# Shaping a nanobody against a bacterial four-helix bundle

The target is a bacterial four-helix bundle protein, or possibly one domain of it: MTPQELRARTKRFAIDIVKIARSVPREWYVRVIGGQLLRAGTAVAANYRVCCRARSDREFCAKMGVVVEESDESQLWLELLAVAHSRMNTSEYRRVMKEAAELTAIFTASHSTAKANLQRRARERVRKRSQNAQGSSS

The starting binder is a nanobody of 116 residues: QVQLQESGGGLVQAGGSLRLSCAASGNTDIIDAIGWYRQAPGKEREFVAGILRRGAFYADSVKGRFTISRDNAKNTVYLQMNSLKPEDTAVYYCAAIAFLEDVEYWGQGTQVTVSS

Modelled complex:
């Protein structure tokens, strides 16, 4: 999946989250949960766009961590929403819940890869310095 | 089964303060949220303040004047009402909400009257 395709997918996810948050009933605790869902779910798309503009691997890794946190948090709020308001468990809700889980898995994998790449590059810099020091001392 | 008992209502002059208490008893472990509501004569019951496991939430009309807090050892939720106005006059109810059981438990209410 290309970054462009994933940007579009996260935007669609954010739109679906907005629609769900707008449809919640008036009960204060459901509205509170809906508001939390709205913040976390839209932040997935917003922070992924920031990842796409990262200027370094370190910046990308840090921002991807935020995307993982927001997508996982979105799952929590969706689960709590269906518990607090049982009539929310519609086919549209279940589709969005499945999408939240899939995005979390995608971003978790991307974040793990980004961390591994940073560690590899750090080890390579240490190895090159050791080689240069040995060559210089000759 | 959860029972709620409100206390602390009364007559107070505008600008004054009252603290309401909502004591919960019975199977309180199932409670996910506790809220305060009020109903003025001829009006619908409206949300005032609520507390979830994390955090307190307020209606716009009471923000900055009312504070909700919880004492878990006493299974009691408090509503501290400061800078009271005549429009705060109402019967105040506490309600405990159990999400999984899809039930609400209500107290009988306590009258708050704010004179000008």
């Amino acid at each position: 999946m290309t970054p462009q395709e994933l940007r579009a997918r996260t935007k669609r996810f954010a739109i679906d989250i907005v629609k769900i948050a707008r449809s919640v009933p008036r009960e204060w605790y459901v509205r509170v949960i809906g508001g939390q869902l709205l913040r976390a779910g839209t932040a997935v798309a917003a922070n992924y766009r920031v990842c796409c503009r990262a200027r370094s691997d370190r910046e990308f890794c840090a921002k991807m961590g935020v995307v993982v946190e927001e997508s996982d948090e979105s799952q929590l709020w969706l689960e709590l929403l269906a518990v607090a308001h049982s009539r929310m468990n519609t086919s549209e809700y279940r589709r969005v819940m499945k999408e939240a889980a899939e995005l979390t898995a995608i971003f978790t994998a991307s974040h793990s890869t980004a961390k591994a790449n940073l560690q590899r590059r750090a080890r390579e810099r240490v190895r090159k310095r050791s080689q240069n020091a040995q060559g210089s001392s000759s | 089964q959860v029972q709620l008992q409100e206390s602390g209502g009364g007559l107070v002059q505008a600008g004054g303060s009252l603290r309401l208490s909502c004591a919960a008893s019975g199977n309180t472990d199932i409670i996910d949220a506790i809220g305060w509501y009020r109903q003025a004569p001829g009006k619908e019951r409206e949300f005032v303040a609520g507390i979830l496991r994390r955090g307190a939430f307020y209606a716009d009309s009471v923000k900055g004047r009312f504070t909700i807090s919880r004492d878990n050892a006493k299974n009691t939720v408090y509503l501290q009402m400061n800078s009271l106005k005549p429009e705060d006059t109402a019967v105040y109810y506490c309600a405990a909400i159990a999400f999984l059981e899809d039930v609400e438990y209500w107290g009988q209410g306590t009258q708050v009257t704010v004179s000008s």

The site is a helical, largely hydrophobic patch. The target's Trp28 lies against the nanobody's Ala33, Tyr37, Phe47, Leu52 and Phe57, and hydrogen-bonds to Tyr37. The nanobody's CDR3 loop covers the target's Tyr29, Ile33, Val83 and Ala84, with Glu104 hydrogen-bonding to Tyr29.

All structures and binding effects here are computed, not measured. Nanobody residues are numbered sequentially, not by an antibody scheme. Each variant is built on and compared with the parent sequence, the best design up to that point.

## CDR1 and the CDR3 loop

Ile34→Thr, in CDR1, leaves predicted binding about the same. The isoleucine only grazes the target's Trp28, so there may be little to lose, although the variant's pose is too uncertain to confirm this.

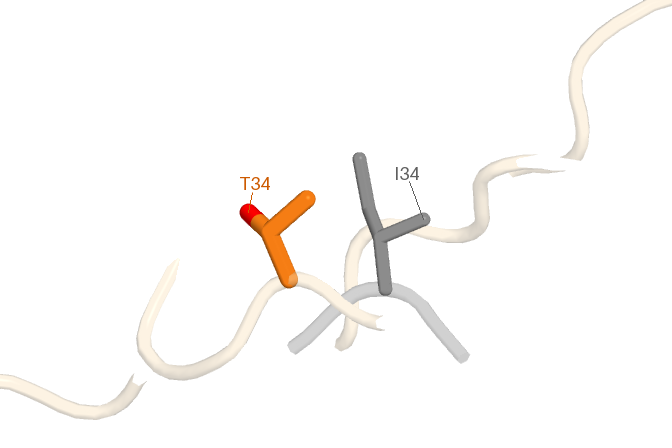
Ile34→Thr, with the old side chain gray and the new one orange; target residues, blue in these close-ups, are too distant to appear here. Each close-up shows one of several predicted models, with close polar atoms joined by dashes; the discussion ignores those that don't recur across predictions.

Phe99→Gln, in CDR3, is predicted to impair binding. The phenylalanine rests against the target's Tyr29, Ile33, Val83 and Ala84. The variant cannot be placed reliably, but a polar amide is probably a poor substitute on so nonpolar a surface.

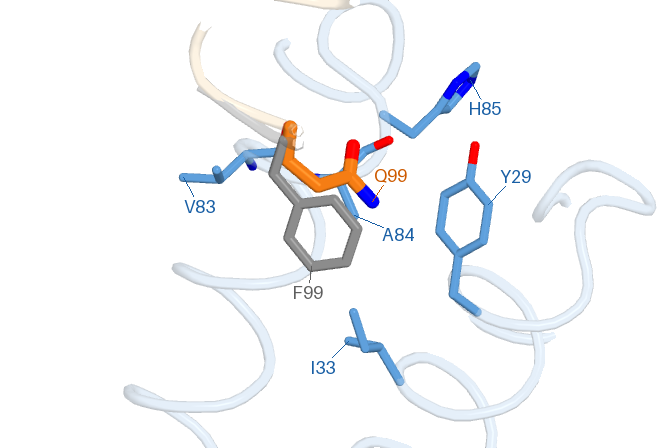
Phe99→Gln laid onto the parent's pose, with the target's Tyr29, Ile33, Val83, Ala84 and His85.

Next door, Leu100→Tyr has little effect on predicted binding. Either side chain lies against the target's Val83, suggesting that this position accepts different shapes. A new contact between the nanobody's Arg53-adjacent Arg54 and the target's Trp77 brings no evident benefit.

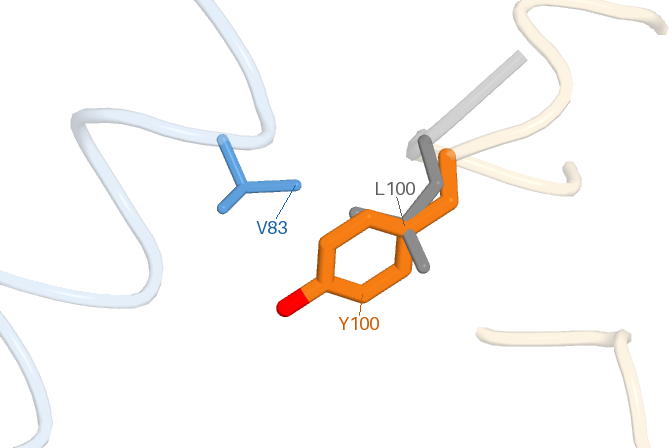
Leu100→Tyr beside the target's Val83.

With Phe99→Ile, predicted binding is weaker, and no dependable pose emerges. Isoleucine is hydrophobic, so that property alone seems insufficient. Together with the glutamine result, this suggests that a broad, flat ring is needed to reach from the target's Tyr29 to Ala84.

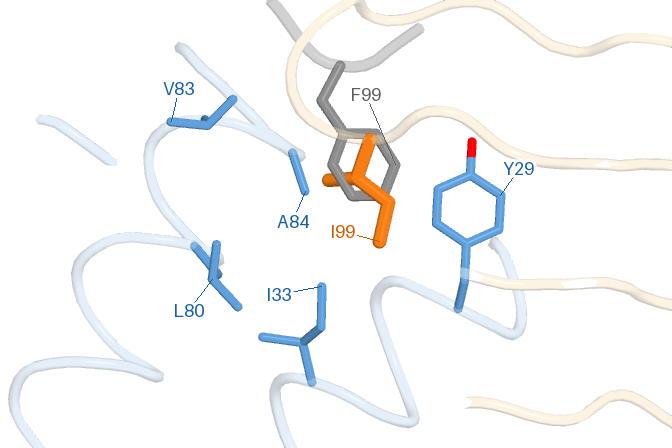
Phe99→Ile among the target's Tyr29, Ile33, Leu80, Val83 and Ala84.

## Around the target's Trp28 and Tyr29

Phe57→Trp, in CDR2, leaves the predicted stability of the complex essentially unchanged. The larger ring meets the target's Trp28 and Val32 just as phenylalanine does, without finding a new partner.

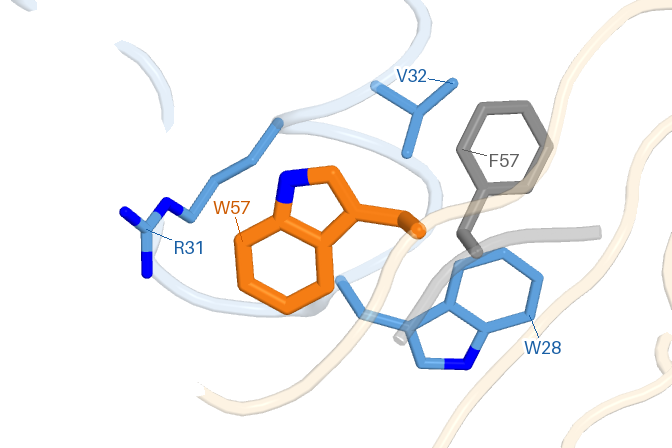
Phe57→Trp near the target's Trp28, Arg31 and Val32.

Ala33→Lys, in CDR1, is predicted to destabilize the complex. The alanine's methyl group sits directly against the target's Trp28. The new pose is uncertain, but a long, charged side chain plausibly fits badly in that space.

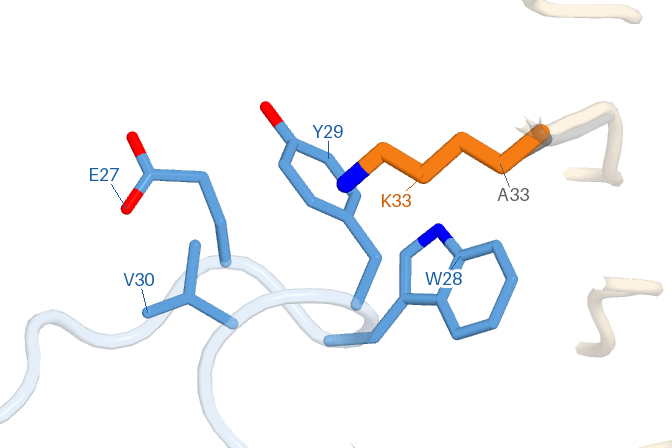
Ala33→Lys laid onto the parent's pose, with the target's Glu27, Trp28, Tyr29 and Val30.

Leu52→Val/Ile97→Leu/Leu100→His, spanning CDR2 and CDR3, is predicted to improve binding and becomes the parent sequence. Where Leu52 touches only the target's Trp28, Val52 also reaches Tyr29, Val32 and Ile33. Leu97 keeps the contact with the target's Tyr29, and His100 the one with Val83.

Elsewhere, the nanobody's Arg53 settles against the target's Leu76 and Trp77, and its Phe57 meets Arg31. Its Tyr37 no longer packs against Trp28. The shorter valine may let CDR2 sit closer, but the gain cannot be assigned to any one edit.

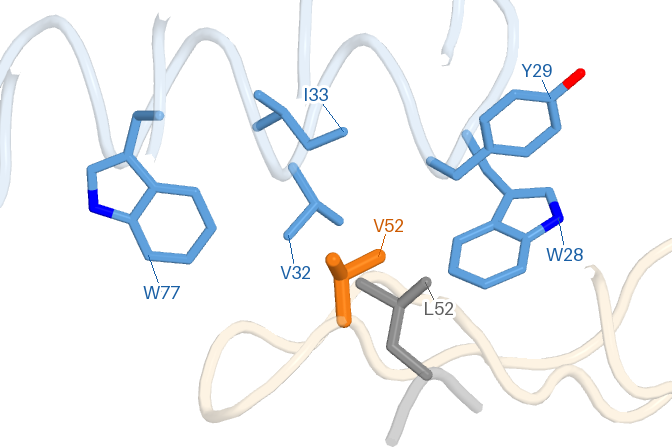
Leu52→Val with the target's Trp28, Tyr29, Val32, Ile33 and Trp77.

## The rim of the site

Ile34→Thr, repeated on the new parent sequence, again makes no real difference to predicted binding. Both side chains merely brush the target's Trp28, consistent with a peripheral role.

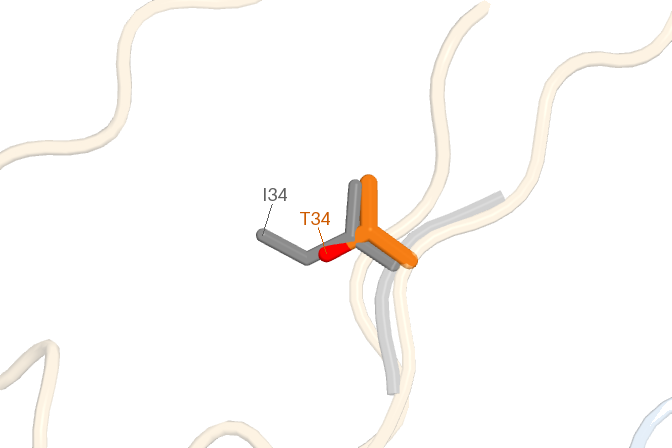
Ile34→Thr, with no target residue near enough to draw.

Ala56→Thr, in CDR2, is also predicted to be neutral for binding. Old and new residues alike hardly reach the target's Val32. The nanobody's Arg54 comes near the target's Arg39, pairing positive charges, but with no clear net penalty.

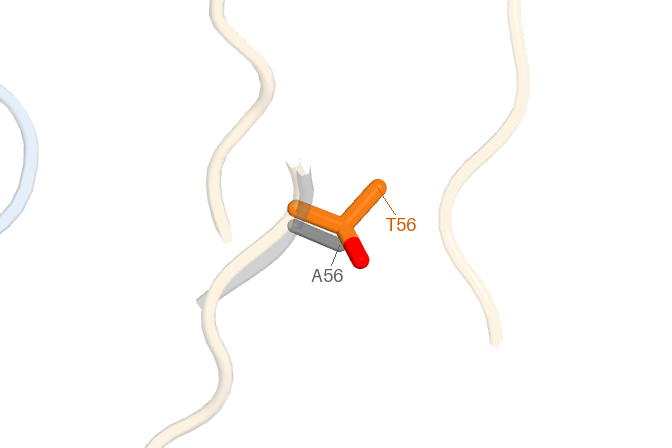
Ala56→Thr, with no target residue within drawing range.

Predicted binding holds steady with Ile51→Val. This CDR2 position has only a glancing contact with the target's Trp28 before and after, so removing a methyl group probably changes little at the interface.

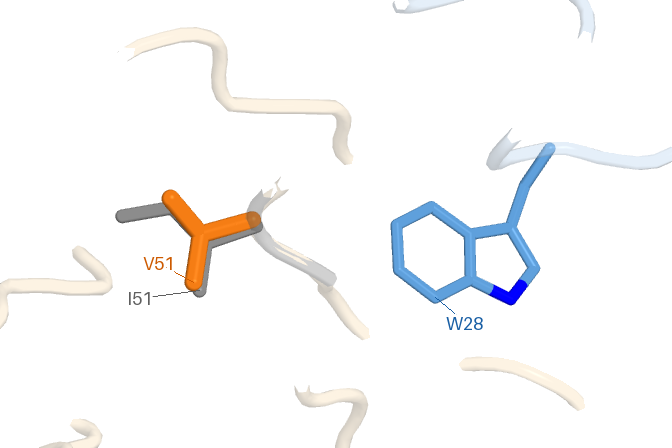
Ile51→Val near the target's Trp28.

Gly55→Val, in the same loop, is predicted to stabilize the complex and is carried forward. Glycine, lacking a side chain, only skims the target's Val32 and Gln36. Valine presses against both and extends to Trp77, so its compact, nonpolar branch probably fills an empty space.

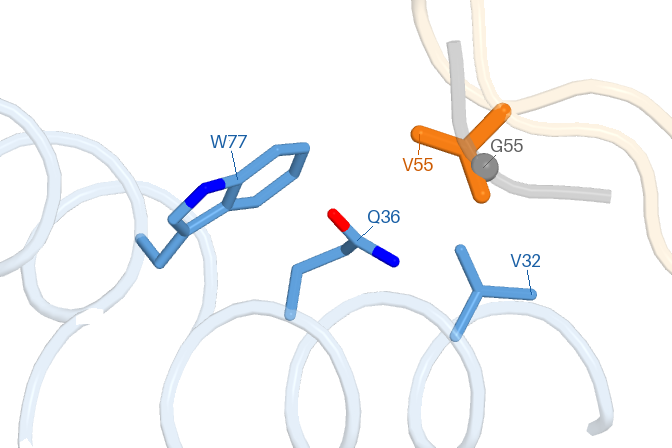
Gly55→Val with the target's Val32, Gln36 and Trp77.

## From the target's Trp28 across to Trp77

Gly50→Met/Leu97→Ile/Phe99→Tyr is predicted to impair binding severely, and the variant has no trustworthy pose. In the parent sequence, Gly50 of CDR2 lies at the edge of contact with the target's Trp28, while Leu97 and Phe99 both touch Tyr29.

Ile97 simply restores the starting residue. Methionine may crowd Trp28, or the tyrosine hydroxyl may suit nonpolar surroundings poorly, but these effects cannot be separated.

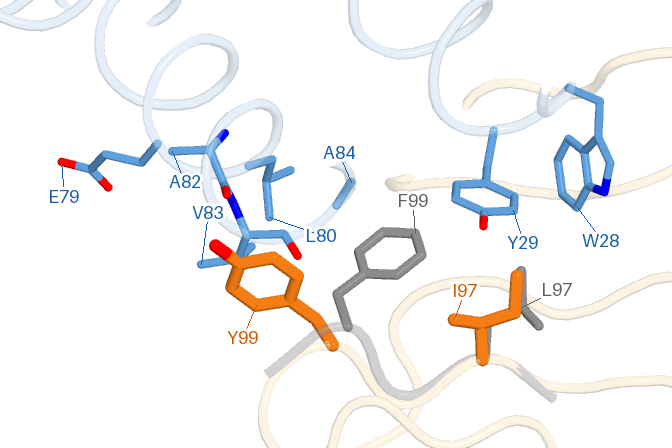
Phe99→Tyr and Leu97→Ile laid onto the parent's pose, with target residues including Trp28, Tyr29, Leu80, Val83 and Ala84.

With Gly35→Leu, in CDR1, predicted binding is much weaker. The glycine scarcely touches the target's Trp28, and the variant cannot be positioned with confidence. The likely reading is that glycine leaves room for the target's ring and leucine takes it away. A faint contact does not always mean space to fill.

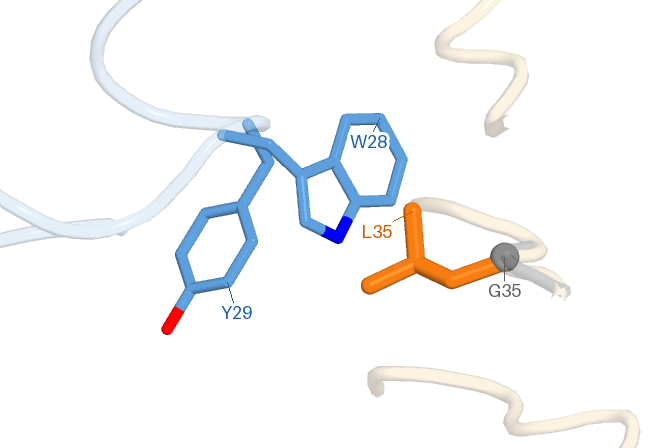
Gly35→Leu laid onto the parent's pose, with the target's Trp28 and Tyr29.

Arg53→Gln, in CDR2, leaves predicted binding much as it is. Arginine lies along the target's Leu76 and Trp77, and glutamine along Trp77 and Leu80, so the positive charge appears dispensable. The nanobody's Val52 also regains a contact with the target's Ile33 that is absent in the current parent sequence.

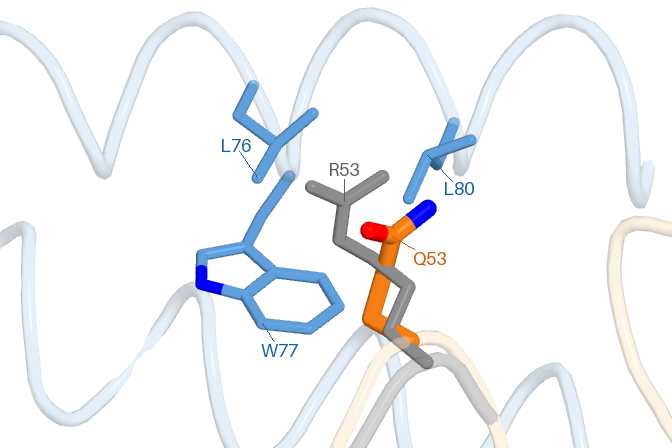
Arg53→Gln with the target's Leu76, Trp77 and Leu80.

Arg53→Gly/Leu97→Phe/Phe99→Tyr is predicted to destabilize the complex greatly. It removes the side chain lying on the target's Leu76 and Trp77 and enlarges both CDR3 residues that meet Tyr29. Lost packing and crowding are both plausible, but with simultaneous edits and no reliable pose, the cause stays open.

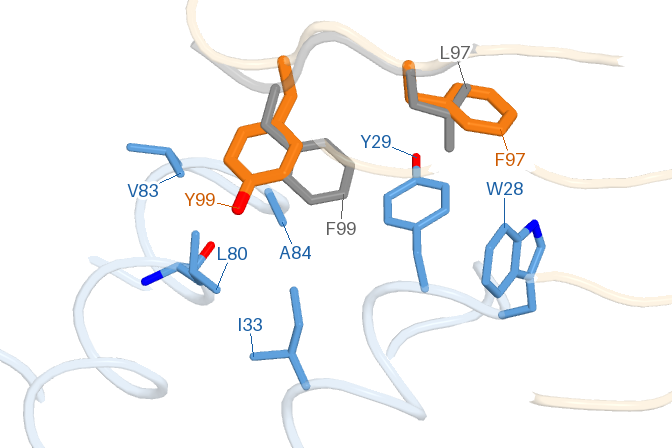
Phe99→Tyr and Leu97→Phe laid onto the parent's pose, with the target's Trp28, Tyr29, Ile33, Leu80, Val83 and Ala84.

Predicted binding falls sharply with Val52→Tyr. Valine nestles among the target's Trp28, Tyr29 and Val32, whereas tyrosine gives these up and touches only Ile33. The nanobody's Val55 also loses the target's Trp77. The ring seems too bulky for this recess and may displace the loop.

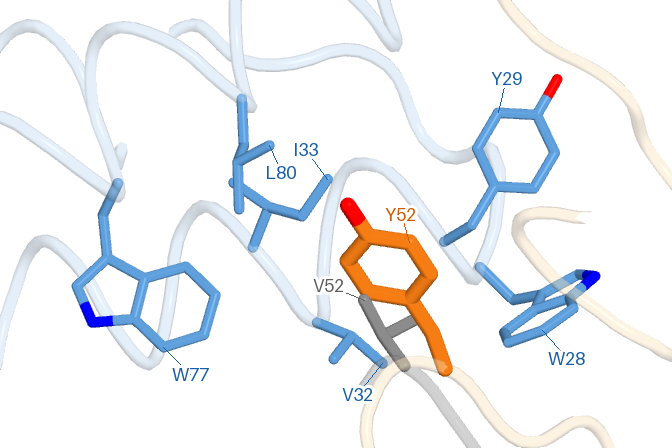
Val52→Tyr with the target's Trp28, Tyr29, Val32, Ile33, Trp77 and Leu80.

For Gly50→Phe/Phe57→Trp/Phe99→Tyr, predicted binding is far weaker, and the pose is unresolved. The edits add bulk beside the target's Trp28 and a hydroxyl to the ring facing Val83 and Ala84. Phe57→Trp was tolerated alone on the starting sequence, which casts suspicion on the other edits without isolating either.

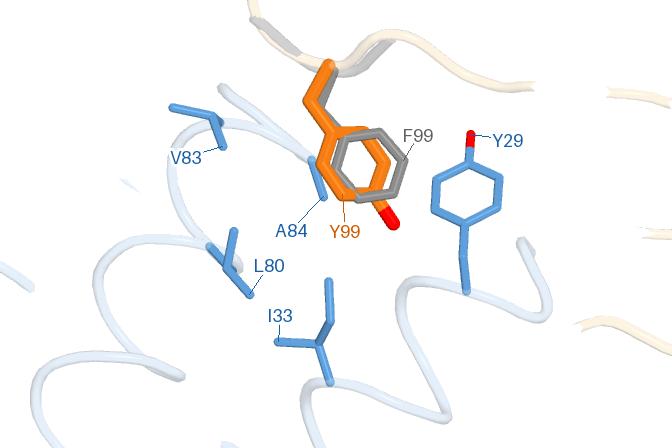
Phe99→Tyr laid onto the parent's pose, with the target's Tyr29, Ile33, Leu80, Val83 and Ala84.

Phe57→Gly is predicted to improve binding and is kept. The ring's contacts with the target's Trp28, Arg31 and Val32 give way to a slight touch on Val32. Meanwhile, the nanobody's Tyr37 packs against the target's Trp28 again, and its Val52 recovers Ile33.

Removing the ring may let these residues settle more closely. That would fit the earlier finding that tryptophan here offers no advantage over phenylalanine.

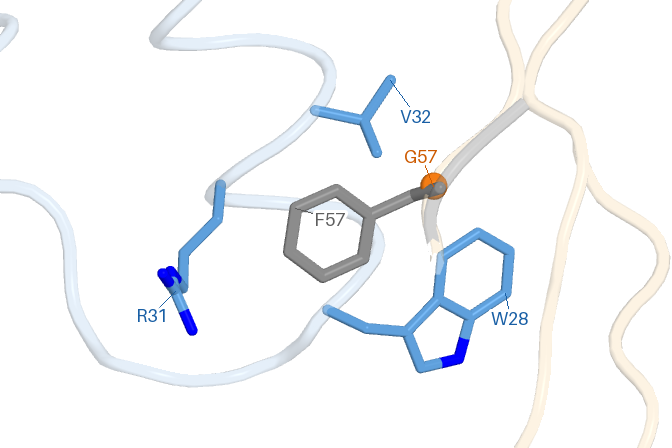
Phe57→Gly with the target's Trp28, Arg31 and Val32.

## The resulting interface

The best design overall carries Leu52→Val/Gly55→Val/Phe57→Gly/Ile97→Leu/Leu100→His: QVQLQESGGGLVQAGGSLRLSCAASGNTDIIDAIGWYRQAPGKEREFVAGIVRRVAGYADSVKGRFTISRDNAKNTVYLQMNSLKPEDTAVYYCAALAFHEDVEYWGQGTQVTVSS

Its predicted binding is far stronger than that of the starting nanobody, although the modelled interface is only moderately certain.

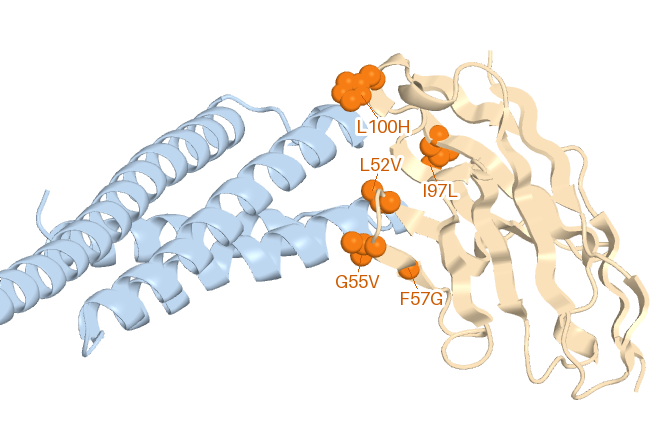
The final complex, with the target pale blue, the nanobody pale orange and side chains that differ from the start as orange spheres.

## What this target wants from a binder

The predictions favor a snug, mostly nonpolar fit around the target's Trp28. The nanobody's small Ala33 and its framework aromatics, Tyr37 and Phe47, supply this, with Tyr37 adding a hydrogen bond. Glycine is favored over leucine at position 35 and over phenylalanine at 57.

In CDR2, the predictions favor compact hydrophobic side chains: Val52 among the target's Trp28, Tyr29, Val32 and Ile33, and Val55 against Val32, Gln36 and Trp77. The nanobody's Arg53 covers the target's Leu76, Trp77 and Leu80, though glutamine serves about as well.

In CDR3, they favor Phe99 across the target's Tyr29, Val83 and Ala84, with an aliphatic residue at 97 against Tyr29. Nanobody position 100 appears more permissive, and 34, 51 and 56 tolerate the modest edits tried.

The predictions argue against lysine at nanobody position 33, leucine at 35, tyrosine at 52, and glutamine or isoleucine at 99. Bulky residues at 50, phenylalanine at 97 and tyrosine at 99 also deserve caution, although each was tested only alongside other edits.